Biochemist: The site on this small CPxCG-related zinc finger protein from Syntrophomonadaceae mixes strand backbone and hydrophobic side chains with charges of both signs. How does an antibody Fv satisfy them all?

Target: MAISDDLAYELAYLSANGLDLEWSDMVCPDCGSKLTVIAVNDNRVPDFEVVICPVCEAQVKRIRADIGYRIAEIKTSAP

Starting Fv: VH: EVKLVESGPELKKPGETVKISCKASGFTITDHDMNWVKQAPGKGLKWMGWINARTGKPTYADDFKGRFAFSLETSASTAYLQINNLKNEDTATYFCARVSVEDGAMVYWGQGTTLTVSS VL: DIVMTQAPATLSVTPGDRVSLSCRASQSVYKQLYWYQQKSHESPRLLLKYISQLASGIPSRFSGSGSGSDFTLTINSVEPEDVGMYYCQNTWDEPETFGGGTKLEIK

Computed backbone of the complex, before any changes:
């Protein structure tokens, strides 16, 4: 599993409470870490967040995230 | 190997509808978002938007809100671009493209579908 | 929207020349700047990722530099096979806009 059990439970809780989850995969431009980012939206007032790499603290990308985002490092290669 | 194969050329009249397909192989289509890019004859590349592979939710650049629709048929490993109420300005080559996780960029491109809209 | 402006529109060169192609963003795109090459009748090919990192299989005569909103693609010694269009792309914010392109041609 690419994300921890704790994170998976939190995401399930957020979804069950009607929040919209938008998953994106990204690569940190500074350290090359592969990242899964989950934007959390209530779809009321648009807000934006800058994704910060949890490994090297680089600014990765600006995304829409009304409430906030969650992030996890993914390890192995993909096709 | 990752491959994207688009449907063949289309010749249409204004007001008609076209549906361009992009068949994926070498990966599971629900694991990777699909981007669409327009290139009018003699012009540059124009990003149209993308469809989220997990949710099937499309995102469109402003110029492509309205008459354009992205969709997925996961059982056929195929992404679709539909254009309703065709206009002469829709004449272009349309590419599907997938981001490579290793590069963070659109590395895998379809061969392009040429659409000609002629009154 | 972030506007990507490329210059020159056309660049006519002799093989062996060192050439530079400009790309400017209307606001900072940080390191989220990519370069693509498109040869006639082909799909685009990724050249450089994150401003300056060579994509797999790309010759070392291609290099990238710049930061923030001002970027340069350099071809150290142009080969005849380098003829085509070159596009920069912002992936910092949506829409992930392309520049208008620079056409590279041989005199």
């Amino acid at each position: 599993m690419a994300i921890s059990d704790d994170l998976a439970y939190e995401l399930a809780y957020l979804s069950a409470n009607g929040l919209d989850l938008e998953w994106s995969d990204m690569v940190c431009p500074d350290c090359g870490s592969k990242l899964t980012v989950i934007a959390v939206n209530d779809n009321r007032v648009p807000d934006f967040e800058v994704v910060i790499c949890p490994v090297c603290e680089a600014q990765v990308k600006r995304i829409r995230a009304d409430i906030g985002y969650r992030i996890a490092e993914i390890k192995t290669s993909a096709p | 190997e990752v491959k994207l194969v688009e449907s063949g050329p289309e010749l249409k009249k204004p007001g008609e509808t076209v549906k361009i397909s992009c068949k994926a192989s070498g990966f599971t289509i629900t694991d990777h978002d699909m981007n669409w890019v327009k290139q009018a004859p003699g012009k540059g590349l124009k990003w149209m938007g993308w469809i989220n592979a997990r949710t099937g939710k499309p995102t469109y650049a402003d110029d492509f809100k309205g008459r354009f629709a992205f969709s997925l048929e996961t059982s056929a490993s195929t992404a679709y671009l539909q254009i309703n109420n065709l206009k002469n300005e829709d004449t272009a080559t349309y590419f599907c493209a997938r981001v490579s996780v290793e590069d963070g960029a659109m590395v895998y491109w379809g061969q392009g579908t040429t659409l000609t809209v002629s009154s | 929207d972030i506007v990507m402006t490329q210059a020159p529109a056309t660049l006519s060169v002799t093989p062996g020349d060192r050439v530079s192609l400009s790309c400017r963003a209307s606001q900072s795109v940080y390191k989220q700047l990519y370069w693509y090459q498109q040869k006639s009748h082909e799909s685009p090919r990724l050249l450089l990722k994150y401003i300056s990192q060579l994509a797999s299989g790309i010759p070392s005569r291609f290099s990238g530099s710049g930061s923030g909103s001002d970027f340069t693609l350099t071809i150290n010694s142009v080969e005849p096979e380098d003829v085509g269009m070159y596009y920069c792309q912002n992936t910092w914010d949506e829409p992930e806009t392309f520049g208008g392109g620079t056409k590279l041609e041989i005199k």

Structural biologist: It needs complementary charges, hydrogen bonds and packing at once. Structures and outcomes here all come from computation, with no experimental measurement. Numbering runs sequentially along each chain.

Biochemist: Is light-chain E96->D, in CDR-L3, an upgrade?

Structural biologist: No, more of a predicted sidegrade. Both acids form a salt bridge with target K61, so the shorter reach seems sufficient. The baseline, our best design so far, keeps E96.

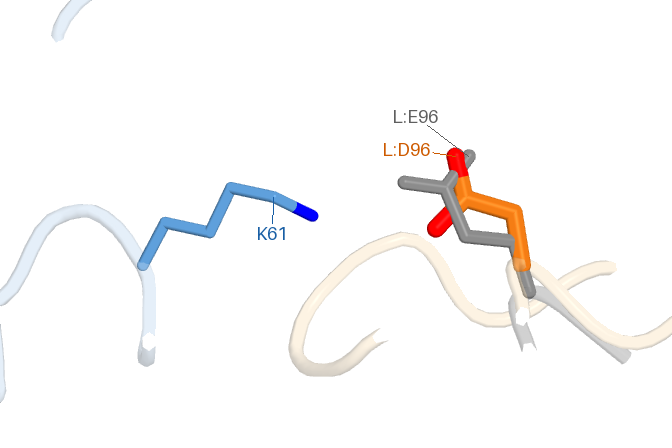
Light-chain E96->D beside target K61, with the old side chain gray, the new one orange and target residues blue. These views use one predicted model apiece and draw its polar contacts as dashes; the text follows the consensus of the predictions, so the two can differ.

Biochemist: Tell me if heavy-chain R54->H, in CDR-H2, compromises binding.

Structural biologist: No, predicted binding is intact. Arginine and histidine both offer a flat group, and both rest against target W23. R54 stays.

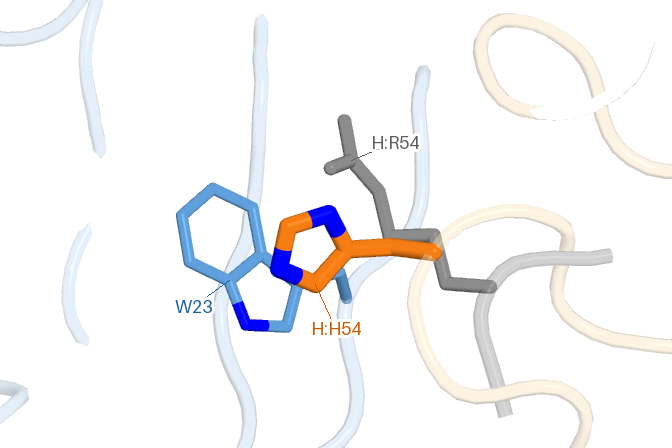
Heavy-chain R54->H beside target W23.

Biochemist: Would heavy-chain M34->I / light-chain Y50->F tighten or loosen the grip?

Structural biologist: Tighten it, in the model, and both enter the baseline. In CDR-L2, phenylalanine gives up tyrosine's hydrogen bond to the target's V27 backbone but still packs against V27 and P29, a nonpolar patch suited to a ring. Heavy-chain 34, in CDR-H1, has no stable contact either way. Neither change can take the credit alone.

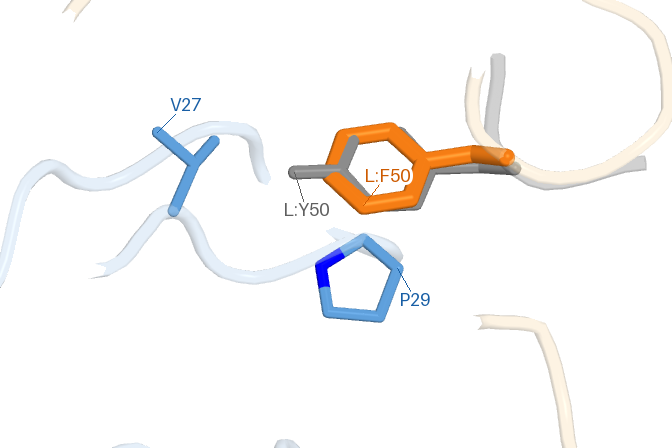
Light-chain Y50->F beside target V27 and P29.

Biochemist: Does light-chain K31->R / D93->G undermine what the baseline does well?

Structural biologist: Yes, it is predicted to, so both are dropped. In CDR-L1, arginine preserves lysine's packing on target P29 and D30 and its salt bridge to D30. In CDR-L3, glycine loses aspartate's salt bridge and packing with target R62, only grazing it. That loss is the likelier cause, though it isn't isolated.

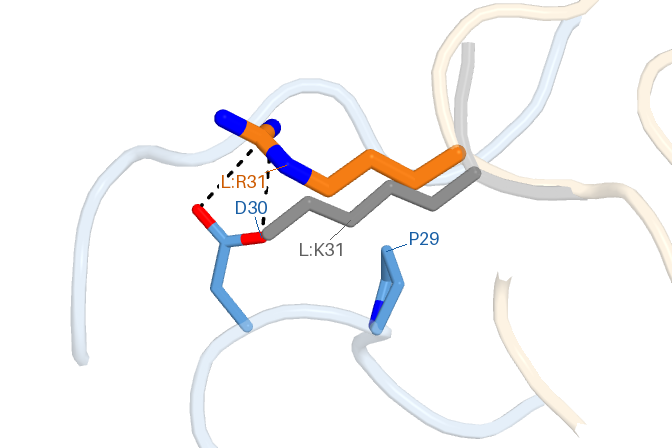
Light-chain K31->R beside target P29 and D30.

Biochemist: Is heavy-chain D31->S, in CDR-H1, an upgrade?

Structural biologist: No, a computed sidegrade, and it isn't kept. Neither residue holds on to the target. Elsewhere, light-chain K31 stops packing against target D30, at no evident cost.

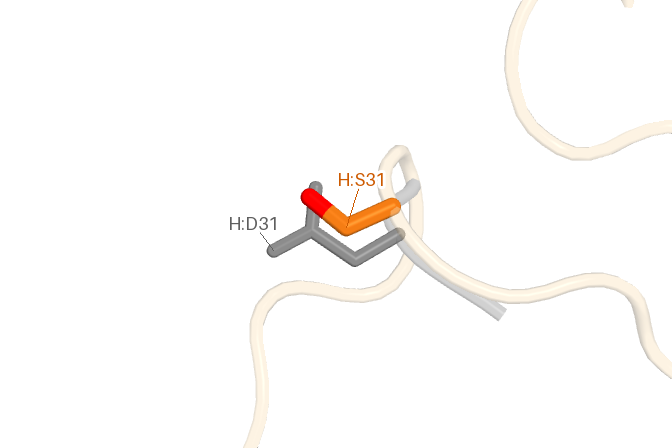
Heavy-chain D31->S, with no target residue close enough to draw.

Biochemist: Tell me if heavy-chain K57->R, in CDR-H2, compromises binding.

Structural biologist: No, modelled binding holds level. The baseline's lysine pairs with target E22, while arginine's broader charged group reaches both D20 and E22. The extra salt bridge brings no clear gain, so K57 stays.

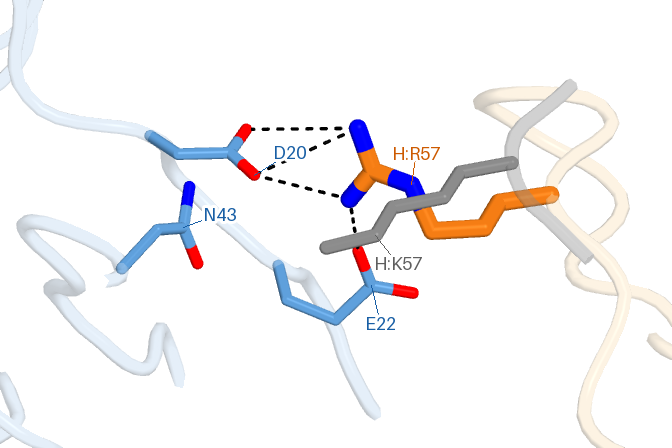
Heavy-chain K57->R near target D20, E22 and N43.

Biochemist: Would heavy-chain V101->T / light-chain F50->G tighten or loosen the grip?

Structural biologist: Loosen it, by prediction, so neither is kept. In CDR-H3, valine packs against target K34, whereas the more polar threonine only brushes D25, V27, K34 and I74. Glycine removes the ring covering target V27 and P29, and light-chain Y30 also loses its packing on target Q59. Thinner packing probably explains the decline, but I can't apportion it.

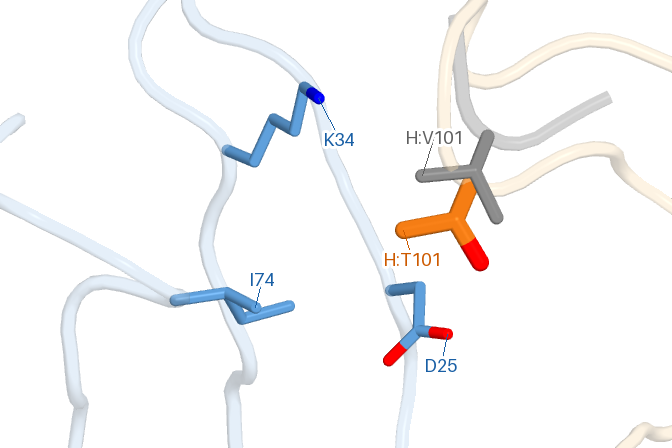
Heavy-chain V101->T near target D25, K34 and I74.

Biochemist: Does light-chain K31->H undermine the baseline?

Structural biologist: Yes, predicted binding weakens, and K31 stays. Histidine still meets target P29 but loses both the packing and the salt bridge with D30. Shorter and mostly uncharged, it is presumably a poor partner for that acid.

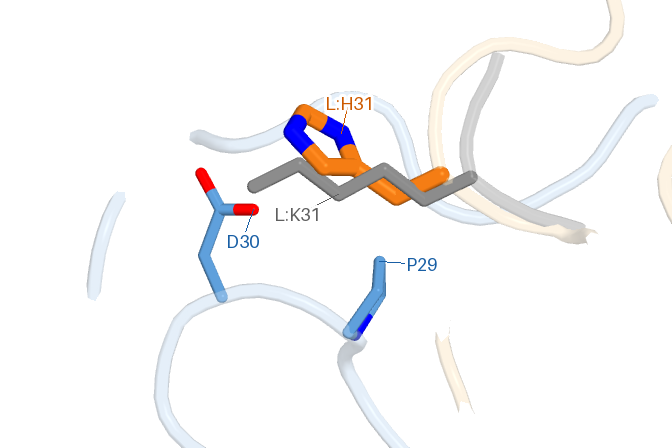
Light-chain K31->H beside target P29 and D30.

Biochemist: Is heavy-chain K57->N an upgrade?

Structural biologist: No, another predicted sidegrade, also set aside. A hydrogen bond to target E22 replaces the salt bridge. With lysine, arginine and asparagine faring alike, a polar donor seems enough here.

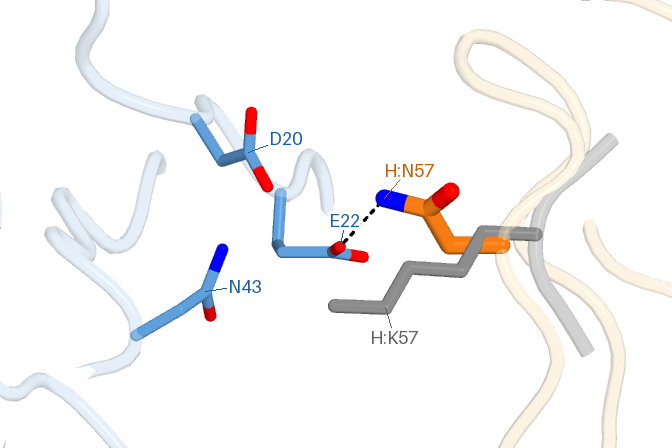
Heavy-chain K57->N near target D20, E22 and N43.

Biochemist: Tell me if heavy-chain M106->I / light-chain L54->S compromises binding.

Structural biologist: No, it is expected to stay much the same. These positions, in CDR-H3 and CDR-L2 respectively, make no lasting target contact before or after. The baseline is unchanged.

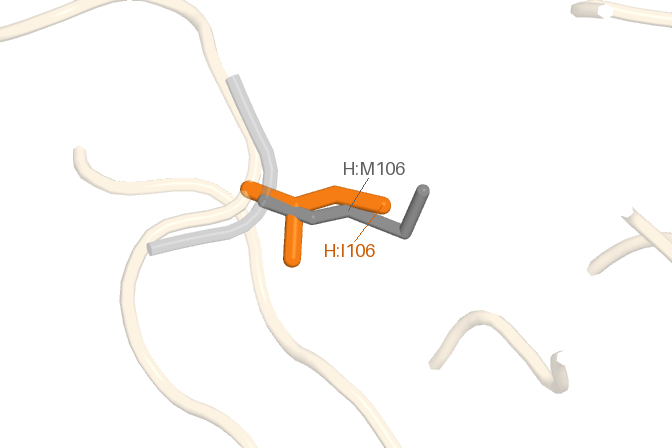
Heavy-chain M106->I, with no target residue close enough to draw.

Biochemist: Would light-chain F50->W tighten or loosen the grip?

Structural biologist: Likely neither, the model suggests. Tryptophan covers target V27 and P29 just as phenylalanine does, so the larger ring fits without apparent benefit. F50 stays.

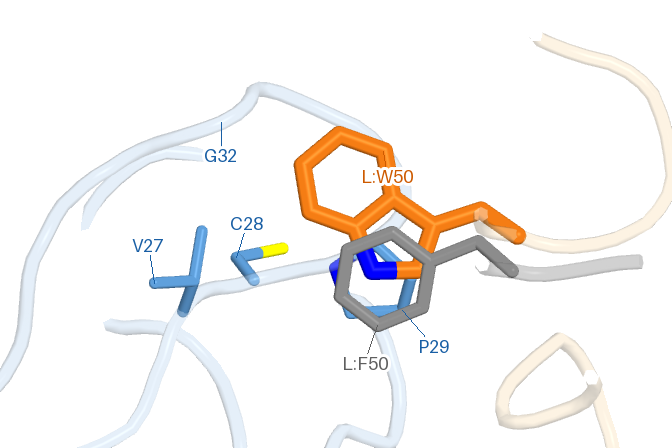
Light-chain F50->W near target V27, C28, P29 and G32.

Biochemist: Does light-chain K31->Y undermine the baseline?

Structural biologist: Yes, the predicted loss is large, and the change is rejected. Lysine packs against target P29 and D30 and pairs with D30's charge. With tyrosine, the complex has no reliable placement, so I can't describe new contacts. Losing the positive charge may contribute.

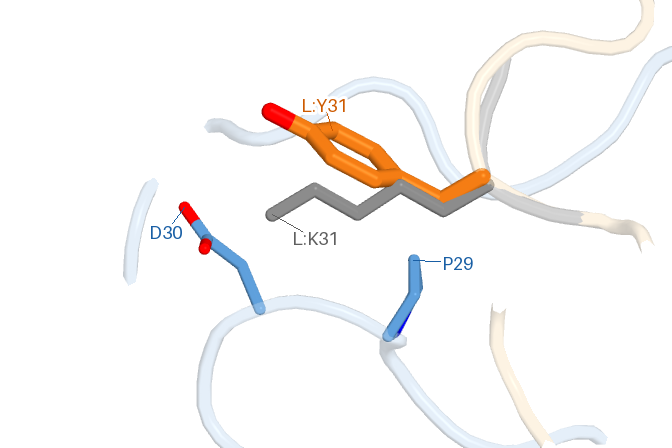
Light-chain K31->Y with target P29 and D30.

Biochemist: Is light-chain D93->E an upgrade?

Structural biologist: Yes, a predicted upgrade, and this step updates the baseline. Glutamate keeps the salt bridge to target R62, though aspartate's packing against it goes. The extra methylene may let the charges meet more comfortably, but the contacts alone don't explain the gain.

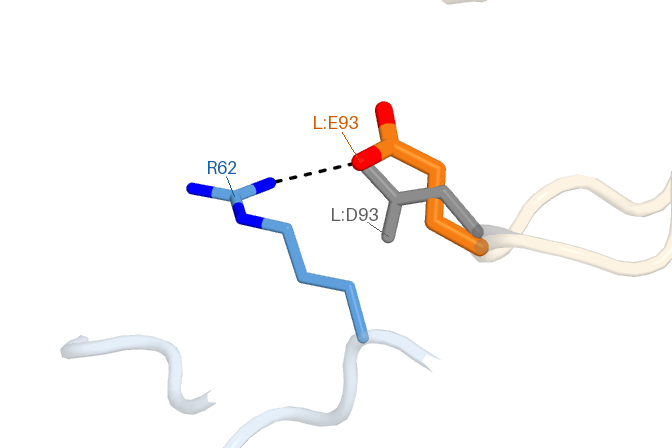
Light-chain D93->E beside target R62.

Biochemist: Tell me if heavy-chain M106->E compromises binding.

Structural biologist: It doesn't; it strengthens predicted binding and joins the baseline. Neither methionine nor glutamate steadily touches the target. However, heavy-chain R54 gains a salt bridge to target D25, and heavy-chain V101 gains packing on target D25 and M26. I infer an indirect effect, perhaps a shift in how CDR-H3 sits.

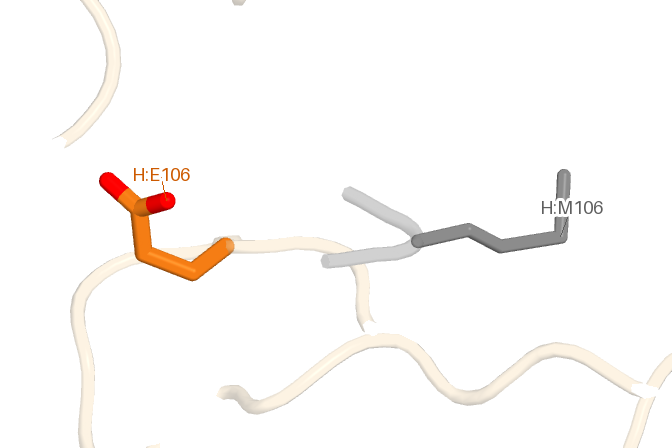
Heavy-chain M106->E, with the old binder laid onto the new pose and no target residue close enough to draw.

Biochemist: Would heavy-chain W50->Y / N52->R, in CDR-H2, tighten or loosen the grip?

Structural biologist: Probably neither, as modelled, so the baseline stands. Tryptophan only skims target E22 and S24, and the smaller tyrosine makes no stable contact. Arginine retains asparagine's hydrogen bond to the target's W23 backbone and adds packing on W23 and S24. The two effects may cancel, or both may be minor.

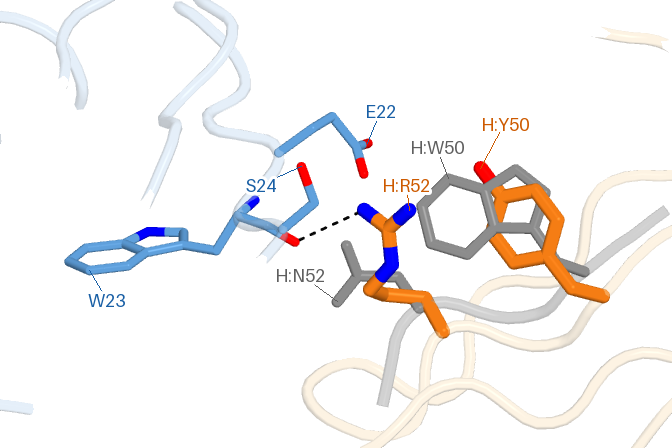
Heavy-chain W50->Y / N52->R near target E22, W23 and S24.

Biochemist: Does heavy-chain I29->F, in CDR-H1, undermine the baseline?

Structural biologist: No, it keeps pace in the prediction, though it isn't adopted. Neither hydrophobic side chain engages the target, which may be why the added bulk matters little.

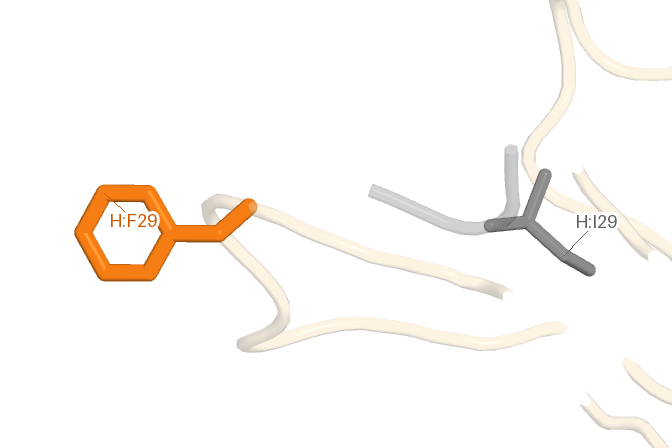
Heavy-chain I29->F, with the old binder laid onto the new pose and no target residue close enough to draw.

Biochemist: Is light-chain K31->Y an upgrade on the present baseline?

Structural biologist: No, a predicted downgrade, though milder than before, and K31 stays. This time tyrosine packs against target P29 and D30, as lysine does, but cannot form the salt bridge. Together with the histidine result, that suggests packing alone doesn't replace the charge.

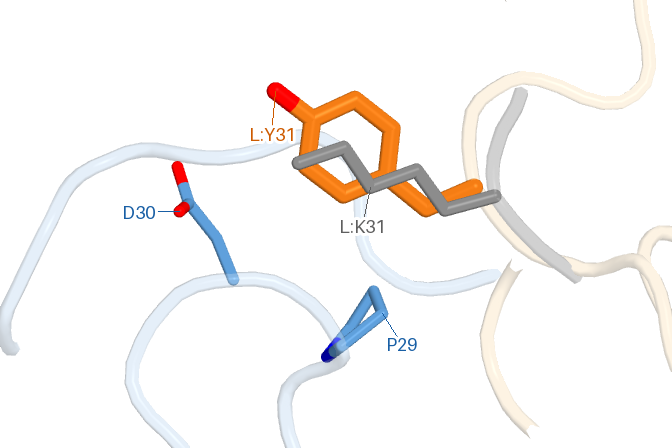
Light-chain K31->Y beside target P29 and D30.

Biochemist: Which design comes out best?

Structural biologist: The one carrying heavy-chain M34->I / M106->E and light-chain Y50->F / D93->E. Its predicted binding is far better than the starting design's, and its interface is modelled with confidence.

Best design: VH: EVKLVESGPELKKPGETVKISCKASGFTITDHDINWVKQAPGKGLKWMGWINARTGKPTYADDFKGRFAFSLETSASTAYLQINNLKNEDTATYFCARVSVEDGAEVYWGQGTTLTVSS VL: DIVMTQAPATLSVTPGDRVSLSCRASQSVYKQLYWYQQKSHESPRLLLKFISQLASGIPSRFSGSGSGSDFTLTINSVEPEDVGMYYCQNTWEEPETFGGGTKLEIK

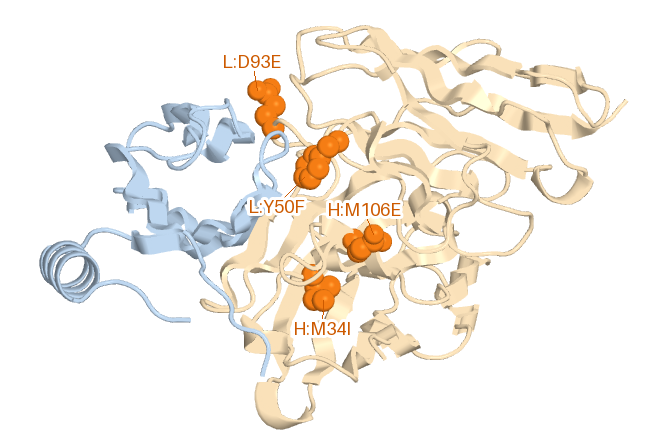
The whole final complex, with the target pale blue, the binder pale orange and side chains that differ from the start as orange spheres.

Biochemist: So what does this target want from a binder?

Structural biologist: On the light chain, the predictions favor lysine at 31 facing target D30, an aromatic ring at 50 over target V27 and P29, glutamate at 93 for target R62, and either acid at 96 for target K61. Light-chain W92 lies across target V50 and Q59 through R62 and, with light-chain Q32 and T91, hydrogen bonds to that stretch, though none of the three is varied.

On the heavy chain, V101 packs against target D25, M26, V27 and K34, N52 bonds to the target's W23 backbone, and R54 meets target W23 and D25. Heavy-chain 57 accepts several polar donors for target E22, and glutamate is favored at heavy-chain 106 despite lacking direct contact.

The predictions argue against histidine or tyrosine at light-chain 31. They also caution against glycine at light-chain 50 or 93, although each appears only alongside another change.